Mutating an antibody against an Acidianus AsnC family regulator

A lysine, set between a methionine and a glutamate on a surface loop, marks this site on the target, an AsnC family transcriptional regulator from Acidianus. The binder is an antibody Fv. All structures and binding effects here are computed, not observed.

Target sequence: MNLNESSGKPVSAIVLVNTDAGGEEEVYNRLREMKEVSQVFIVYGVYDVVAVVEASDMETLRNFISSSIRKIPKVRSTLTMIIMESKLQEKA

Starting antibody: VH: EVKLLESGGGLVQPGGSQKLSCAASGFTVGYYYMSWVRQAPGKGLEWIGEIIAGSGITNYTPSLKDKFIISRDNAKNTLYLQMSKVRSEDTALYYCARLRGRALAYWGQGTTLTVSS VL: DIVMTQAAFSNPVTLGTSASISCRSSKSVQGTFGKNELYWYLQKPGQSPQLLIYQATNRFSGVPDRFSSSGSGTDFTLRISRVEAEDVGVYYCAQNYFTPMTFGGGTKLEIK

Folding the sequences together gives this model.
């Protein structure tokens, strides 16, 4: 039984993206248009773009990463970290 | 610059089939989530389904899943809605829309399907 | 499916005064990261729907600042200050956190 098959509980991930040289802005701009993307950043370091994603279940999340993110032009590779637990940070 | 134009409506007999088109310009249809929404005369908006960017996976309102097929043709930059076994309650104005995030940000003018009695 | 509830008619308003339109969802539409996936659309007579508010509180490009929206979770309110004649139409709320996306029944804004 899929741990996230149960109704009403979304799944989330951090997706680290390497791009072709000079491809960071194009990948960023495409990701921010996508339904599953809650936040997206251009970063410095081992990876070039970071996306915070949320989907209705694990199958949807998996398909989004493999079929949508990885098919964006200039995406070279991705690393996915499934979020097991999160807290909403309150700001004053 | 973003434009969506629906076509293919008209009169259809009960039990028949119809294919609606949504011609897109100003963007590449395969790079965006797209949806179909309908509005029966004098009624509200009803989401039919969507096709996601890249993979082309589709999602539908469960009660409509067996009636509609959403597809696209990237070479023609066109979204389609295939309907089967139409009934009088399928009479409606059919809109296509492009998502921006989770919002239906861009809408076409709609095309009217009328199912004869 | 998530049911979105709106009254079919607003209380009629005098031009230049304020109007409020309520929307309730049958389940919270607030995502894991705090964003409320609640959307407001206006359909003017004879026209396609147009997006007014995204993620509960943000005005879409080109929407006048007399439109504002508040709420969280299940209860949301669209407010229109200084109502103008061009604001006449049907206002729909919609959620797109859960699939299928669902719309409220629409609230018709009336001018007296």
């Amino acid at each position: 039984m899929n741990l996230n098959e149960s109704s009403g509980k979304p799944v989330s991930a951090i997706v680290l993206v390497n791009t072709d040289a000079g491809g960071e802005e194009e990948v960023y701009n495409r990701l921010r248009e996508m339904k599953e993307v809650s936040q997206v950043f251009i970063v410095y370091g081992v990876y070039d773009v970071v996306a915070v994603v949320e989907a209705s279940d694990m199958e949807t999340l998996r398909n989004f990463i493999s079929s949508s993110i990885r098919k964006i032009p200039k995406v070279r590779s991705t690393l996915t970290m499934i979020i097991m637990e999160s807290k909403l940070q309150e700001k004053a | 610059e973003v434009k969506l134009l629906e076509s293919g409506g008209g009169l259809v007999q009960p039990g028949g089939s119809q294919k609606l088109s949504c011609a897109a310009s100003g963007f590449t249809v395969g790079y965006y989530y797209m949806s179909w929404v309908r509005q029966a005369p004098g009624k509200g908006l009803e989401w039919i389904g969507e096709i996601i960017a890249g993979s082309g996976i589709t999602n539908y309102t469960p009660s409509l899943k067996d009636k509609f097929i959403i597809s696209r043709d990237n070479a023609k930059n066109t979204l389609y809605l295939q309907m089967s076994k139409v009934r009088s309650e399928d009479t409606a104005l059919y809109y296509c829309a492009r998502l921006r995030g989770r919002a239906l940000a861009y809408w076409g003018q709609g095309t009217t399907l009328t199912v004869s009695s | 499916d998530i049911v979105m509830t709106q009254a079919a008619f607003s209380n009629p308003v005098t031009l230049g005064t304020s109007a409020s339109i309520s929307c309730r969802s049958s389940k919270s539409v607030q995502g894991t990261f705090g964003k409320n996936e609640l959307y407001w659309y206006l359909q003017k007579p004879g026209q396609s729907p147009q997006l007014l508010i995204y993620q509960a509180t943000n005005r879409f490009s080109g929407v006048p600042d007399r439109f504002s929206s508040s709420g969280s979770g299940t209860d949301f309110t669209l407010r229109i200050s200084r109502v103008e004649a061009e604001d006449v139409g049907v206002y729909y709320c919609a959620q797109n956190y859960f699939t299928p996306m669902t719309f409220g029944g629409g609230t018709k804004l009336e001018i007296k």

Numbering runs sequentially along each chain. That lysine is target Lys35, initially met by heavy-chain Tyr33, Glu50 and Arg102, while the light chain reaches the strand residues around target Glu54. Each design is compared with the baseline, the best design so far.

Does light-chain Thr32→Val + Asn96→Ser give better predicted affinity than the starting baseline? No, far poorer. Thr32 hydrogen-bonds to target Glu54 through both side chain and backbone, while Asn96 only grazes target Lys35. The mutant has no reliable pose. Valine keeps threonine's shape but lacks its hydroxyl, a plausible cost beside a carboxylate, though either mutation could be responsible.

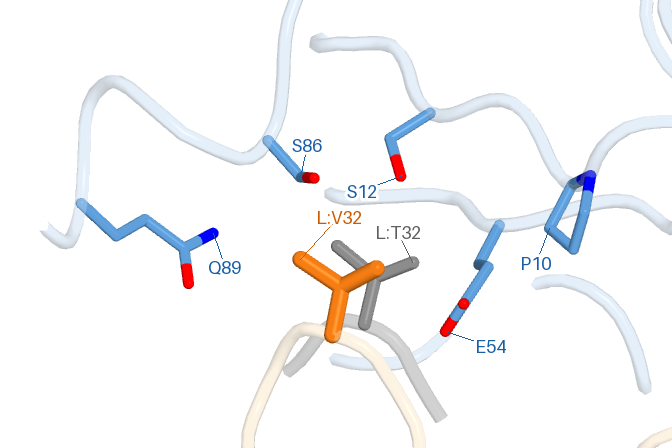
Light-chain Thr32→Val near target Ser12 and Glu54, with the old side chain gray, the new one orange and target residues blue. Only one of the repeated predictions is pictured each time, with dashes for its possible hydrogen bonds; the text counts only contacts that most of the models share.

Is predicted binding lower or higher after heavy-chain Tyr32→His + Arg102→Trp + light-chain Gly34→Met? Much lower. In the baseline, Tyr32 rests against target Glu33, Arg102 hydrogen-bonds to the backbone of target Lys35, and Gly34 brushes target Leu88. The mutant cannot be placed with confidence, so crowding by tryptophan or methionine is only a guess.

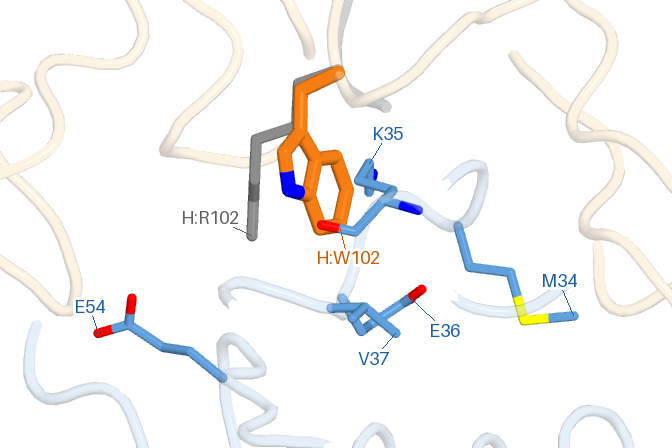
Heavy-chain Arg102→Trp, laid onto the earlier pose, near target Lys35, Glu36 and Val37.

How would heavy-chain Tyr31→Asp + light-chain Phe33→Ser change the modelled interaction? It would weaken it greatly, leaving no dependable pose. Tyr31 lies against target Arg30, and Phe33 covers target Ser12, Ser38, Val52 and Ile83. Both rings give way to small polar groups, and serine seems a poor cover for valine and isoleucine.

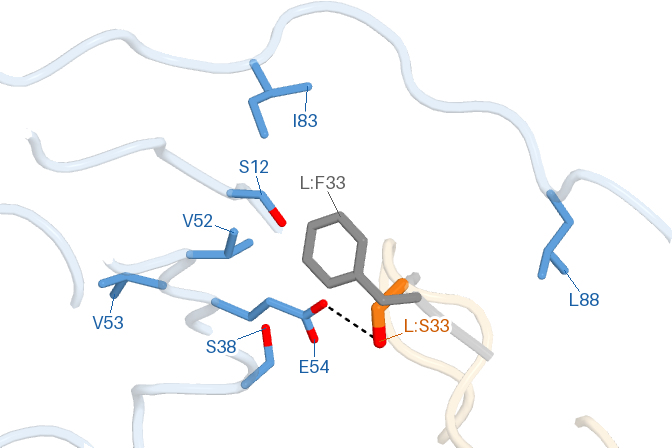
Light-chain Phe33→Ser near target Ser12, Ser38, Val52 and Ile83.

Does heavy-chain Gly54→Phe + Gly101→Gln improve predicted affinity? Yes, and this becomes the baseline. Gly54 hardly reaches the target, whereas phenylalanine settles among target Met34, Ser68, Lys71, Ile72 and Pro73, apparently filling a largely nonpolar hollow. Gln101 keeps the backbone hydrogen bond with target Glu33 and adds one to the backbone of target Arg32. Together they seem to outweigh the loss of heavy-chain Arg98's salt bridge to Glu33.

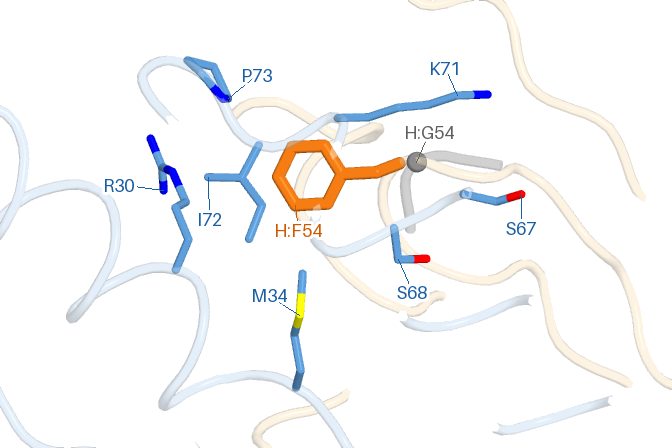
Heavy-chain Gly54→Phe near target Met34, Lys71, Ile72 and Pro73.

Is modelled binding lower or higher with heavy-chain Tyr31→Leu + Arg98→Asp? Far lower, with no trustworthy pose. Leucine removes the ring lying against target Arg30. Arg98 no longer has a steady target contact, but reversing its charge could disturb its own loop or repel the acidic target Glu33.

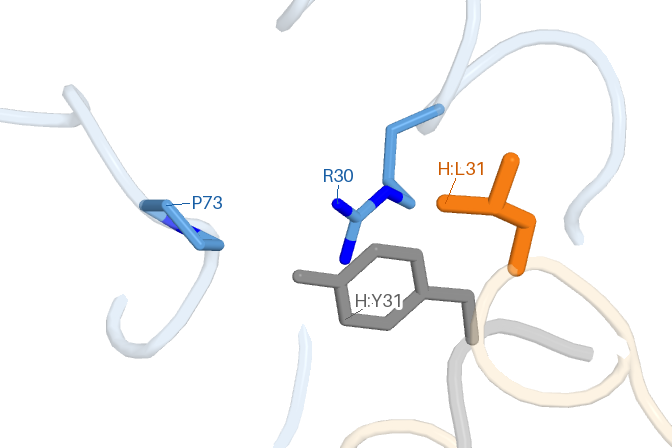
Heavy-chain Tyr31→Leu near target Arg30 and Pro73.

What would heavy-chain Arg100→Ser + Gln101→Val + light-chain Gly31→Arg do to the predicted interaction? It likely wouldn't change it, and the baseline stays. Ser100 gives up the salt bridge to target Glu33, and Val101 keeps only a backbone hydrogen bond there. Arg31, unlike the glycine, forms a salt bridge with target Glu54 and a hydrogen bond to the backbone of target Lys35. Gains and losses may cancel.

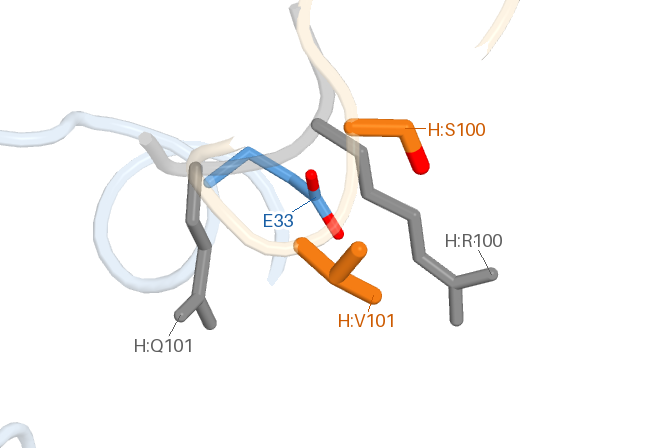
Heavy-chain Gln101→Val and Arg100→Ser near target Glu33, with the old binder laid onto the new pose.

Does heavy-chain Tyr31→Glu + Arg100→His + light-chain Thr32→Asn bring better computed affinity? No, about equal, so it is not kept. Glu31 trades ring contact with target Arg30 for a salt bridge, while His100 trades a salt bridge with target Glu33 for a hydrogen bond. Asn32 holds on to target Glu54 and also bonds to target Ser12. Evidently Tyr31 is replaceable, at least in this combination.

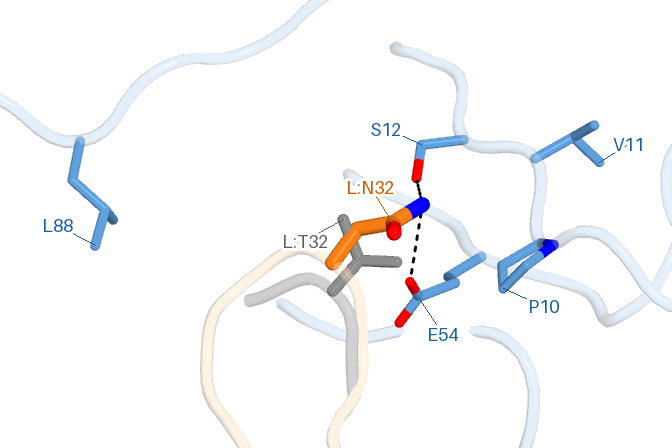
Light-chain Thr32→Asn near target Pro10, Ser12 and Glu54.

Does predicted binding fall or rise after heavy-chain Tyr31→Leu + Tyr33→Val + light-chain Gly31→Leu? It falls sharply, and the pose becomes uncertain. Tyr33 stretches along target Met34, Lys35 and Glu36 and hydrogen-bonds to the glutamate, which short, nonpolar valine cannot do. The leucines may also cost something, one replacing the ring at target Arg30, the other adding bulk near target Glu54.

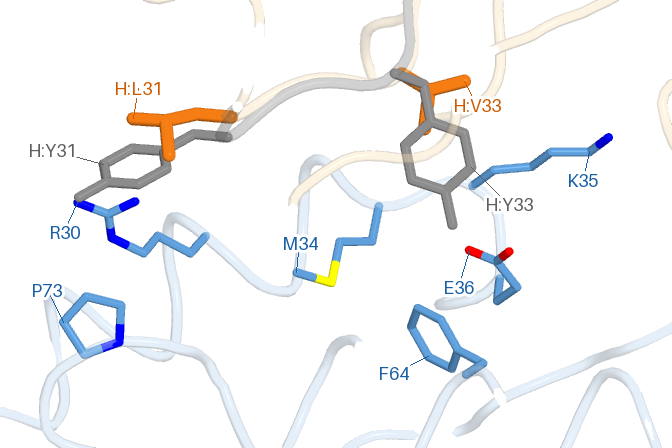
Heavy-chain Tyr33→Val and Tyr31→Leu near target Arg30, Met34, Lys35 and Glu36.

How would heavy-chain Arg100→His + Gln101→Leu + light-chain Thr32→Asn alter the modelled interaction? It would strengthen it, making this the new baseline. His100 again hydrogen-bonds to target Glu33. Asn32, whose amide both donates and accepts hydrogen bonds, links target Ser12, Glu54 and the backbone of target Pro10. Leu101 loses glutamine's hydrogen bonds and scarcely meets Glu33. The earlier design with His100 and Asn32 only tied, so keeping heavy-chain Tyr31 or adding Leu101 seems to matter, though the contacts show no benefit from leucine.

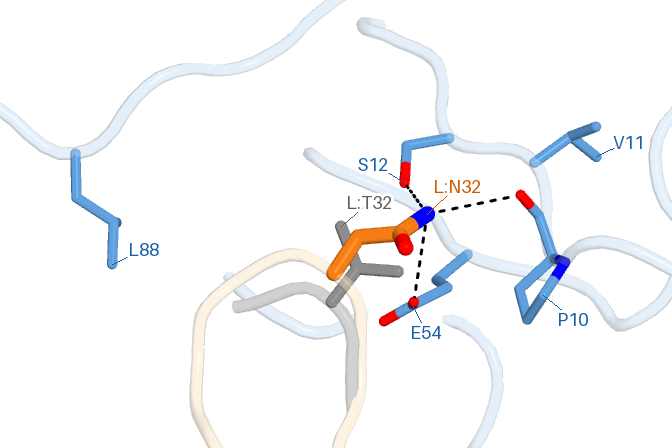
Light-chain Thr32→Asn beside target Pro10, Val11, Ser12 and Glu54.

Is predicted affinity better with heavy-chain Phe54→Gly + light-chain Asn32→Thr? No, poorer. Both mutations restore starting residues. Glycine vacates the hollow between target Arg30, Met34, Lys71, Ile72 and Pro73, and threonine keeps its bonds to target Glu54 but not to target Ser12 or Pro10. This supports Phe54 and Asn32 as a pair without separating their shares.

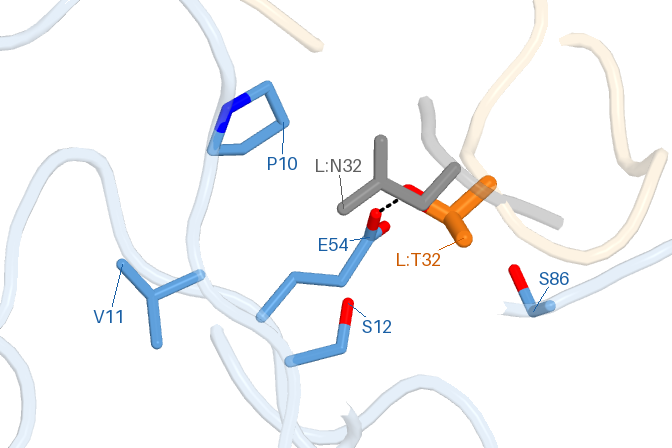
Light-chain Asn32→Thr near target Pro10, Ser12 and Glu54.

Is computed binding lower or higher after heavy-chain Phe54→Glu + Arg102→Tyr? Much lower. Glu54 of the heavy chain gains a salt bridge to target Arg30 and touches target Ser68 and Ile72, but abandons target Met34, Lys71 and Pro73. Tyr102 keeps the hydrogen bond to the backbone of target Val37 and loses that to target Lys35. A salt bridge may be poor compensation for putting charge in a greasy hollow.

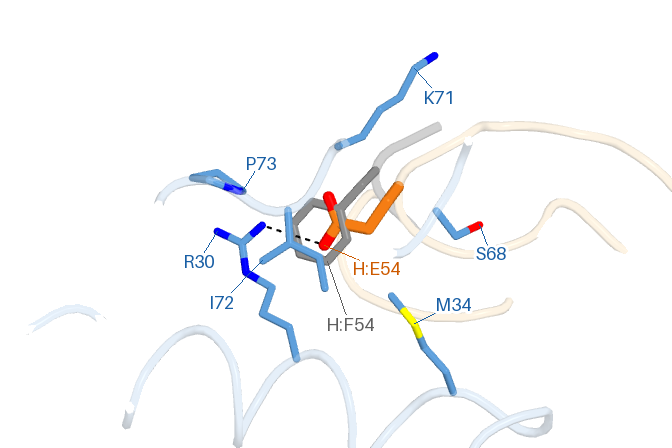
Heavy-chain Phe54→Glu near target Arg30, Met34, Ser68 and Ile72.

How would heavy-chain Tyr33→Phe + light-chain Phe33→Tyr affect the predicted interaction? It would weaken it severely, with no credible pose left. The heavy chain loses the hydroxyl suited to bonding with target Glu36, and the light chain gains one on the ring lying against target Ser12 and Val52. Either a missing hydrogen bond or a badly placed polar group could explain it.

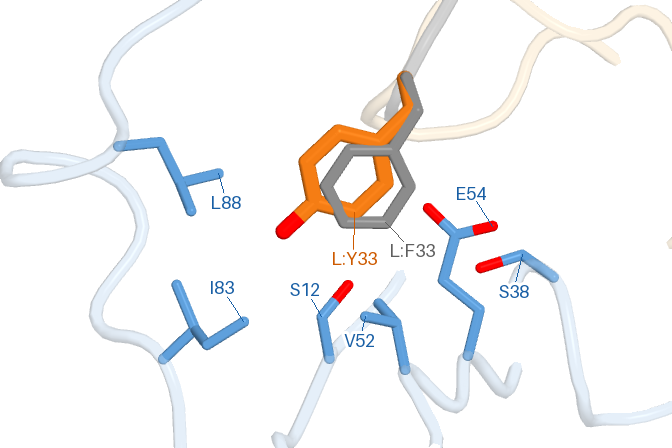
Light-chain Phe33→Tyr near target Ser12, Val52 and Ile83.

Does heavy-chain Tyr33→Glu + Glu50→Asp yield better modelled affinity? No, far poorer, and no pose is convincing. Glutamate replaces the ring along target Met34 and Lys35 and would bring negative charge toward target Glu36. Aspartate keeps the charge of Glu50 but may be too short to preserve its salt bridge with Lys35.

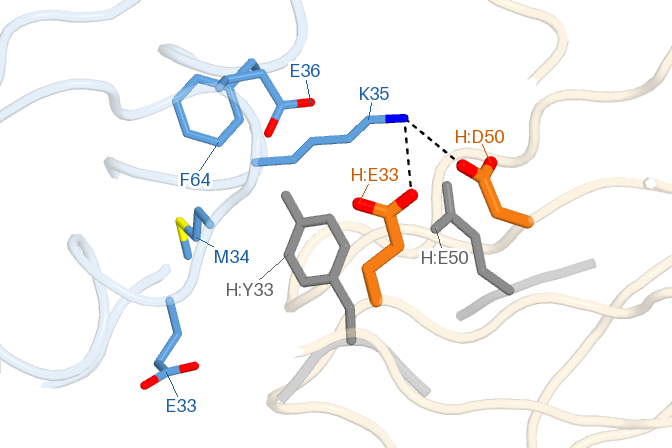
Heavy-chain Tyr33→Glu and Glu50→Asp near target Met34, Lys35 and Glu36.

Is predicted binding lower or higher after heavy-chain Phe54→Tyr + Leu99→Ile? Far lower. Tyr54 hydrogen-bonds to target Arg30 and keeps target Met34 and Ile72, but loses target Lys71 and Pro73. Ile99 leaves target Lys35, which leucine lay against, and merely skims target Glu33. Contacts gained elsewhere do not rescue the design, suggesting that exact shape matters at one or both positions.

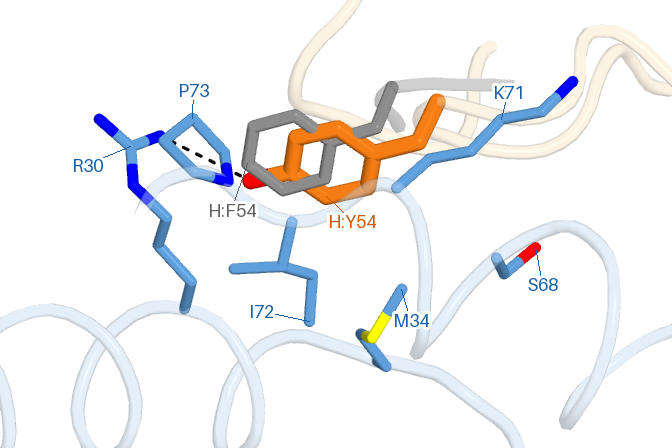
Heavy-chain Phe54→Tyr near target Arg30, Met34, Ile72 and Pro73.

How would heavy-chain Ile52→Lys + light-chain Tyr97→Leu change the computed interaction? It would strengthen it, and both are kept. Ile52 only grazes target Ser68, whereas the long, positive lysine forms a salt bridge with target Glu36. Leu97 gives up tyrosine's hydrogen bond to target Glu54 but stays against target Pro10, while light-chain Lys27 and Phe98 gain contact with target Gly8 and Lys9, respectively. The charge pair and the closer light-chain fit may both contribute.

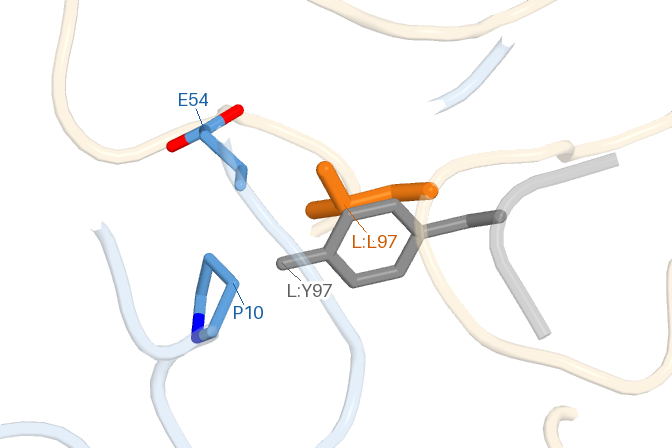
Light-chain Tyr97→Leu near target Pro10 and Glu54.

That design is the best overall, with a confidently modelled interface and far better predicted binding than the start. It carries heavy-chain Ile52→Lys + Gly54→Phe + Arg100→His + Gly101→Leu and light-chain Thr32→Asn + Tyr97→Leu.

Final antibody: VH: EVKLLESGGGLVQPGGSQKLSCAASGFTVGYYYMSWVRQAPGKGLEWIGEIKAFSGITNYTPSLKDKFIISRDNAKNTLYLQMSKVRSEDTALYYCARLHLRALAYWGQGTTLTVSS VL: DIVMTQAAFSNPVTLGTSASISCRSSKSVQGNFGKNELYWYLQKPGQSPQLLIYQATNRFSGVPDRFSSSGSGTDFTLRISRVEAEDVGVYYCAQNLFTPMTFGGGTKLEIK

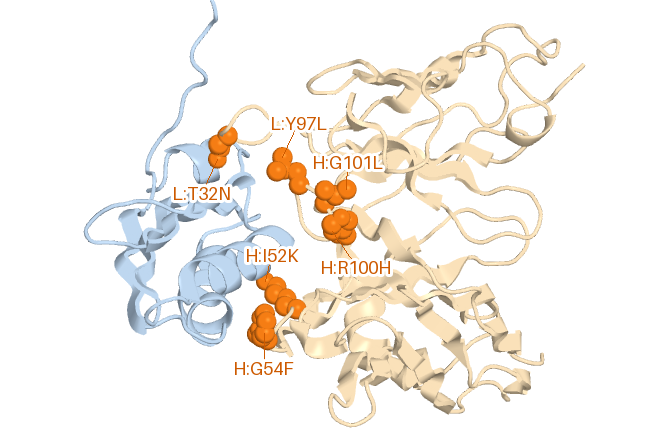
The whole final complex, with the target pale blue, the binder pale orange and side chains that differ from the start as orange spheres.

What does this target want from a binder? Around target Lys35 and Glu36, the predictions favor heavy-chain Tyr33 lying along the loop, Glu50 and Lys52 supplying opposite charges, Leu99 against the lysine and Arg102 bonding to its backbone. They favor a nonpolar ring, heavy-chain Phe54, in the hollow by target Met34, Ile72 and Pro73, while a hydrogen bond from heavy-chain His100 appears sufficient for target Glu33. On the light chain they favor polar Asn32 by target Pro10, Ser12 and Glu54, Phe33 over target Val52 and Ile83, and Leu97 against Pro10.

The predictions discourage replacing heavy-chain Tyr33 or light-chain Phe33, putting charge or a hydroxyl at heavy-chain position 54, and placing leucine or aspartate at heavy-chain position 31. Every mutation was tried in company, so these preferences are inferences from combinations.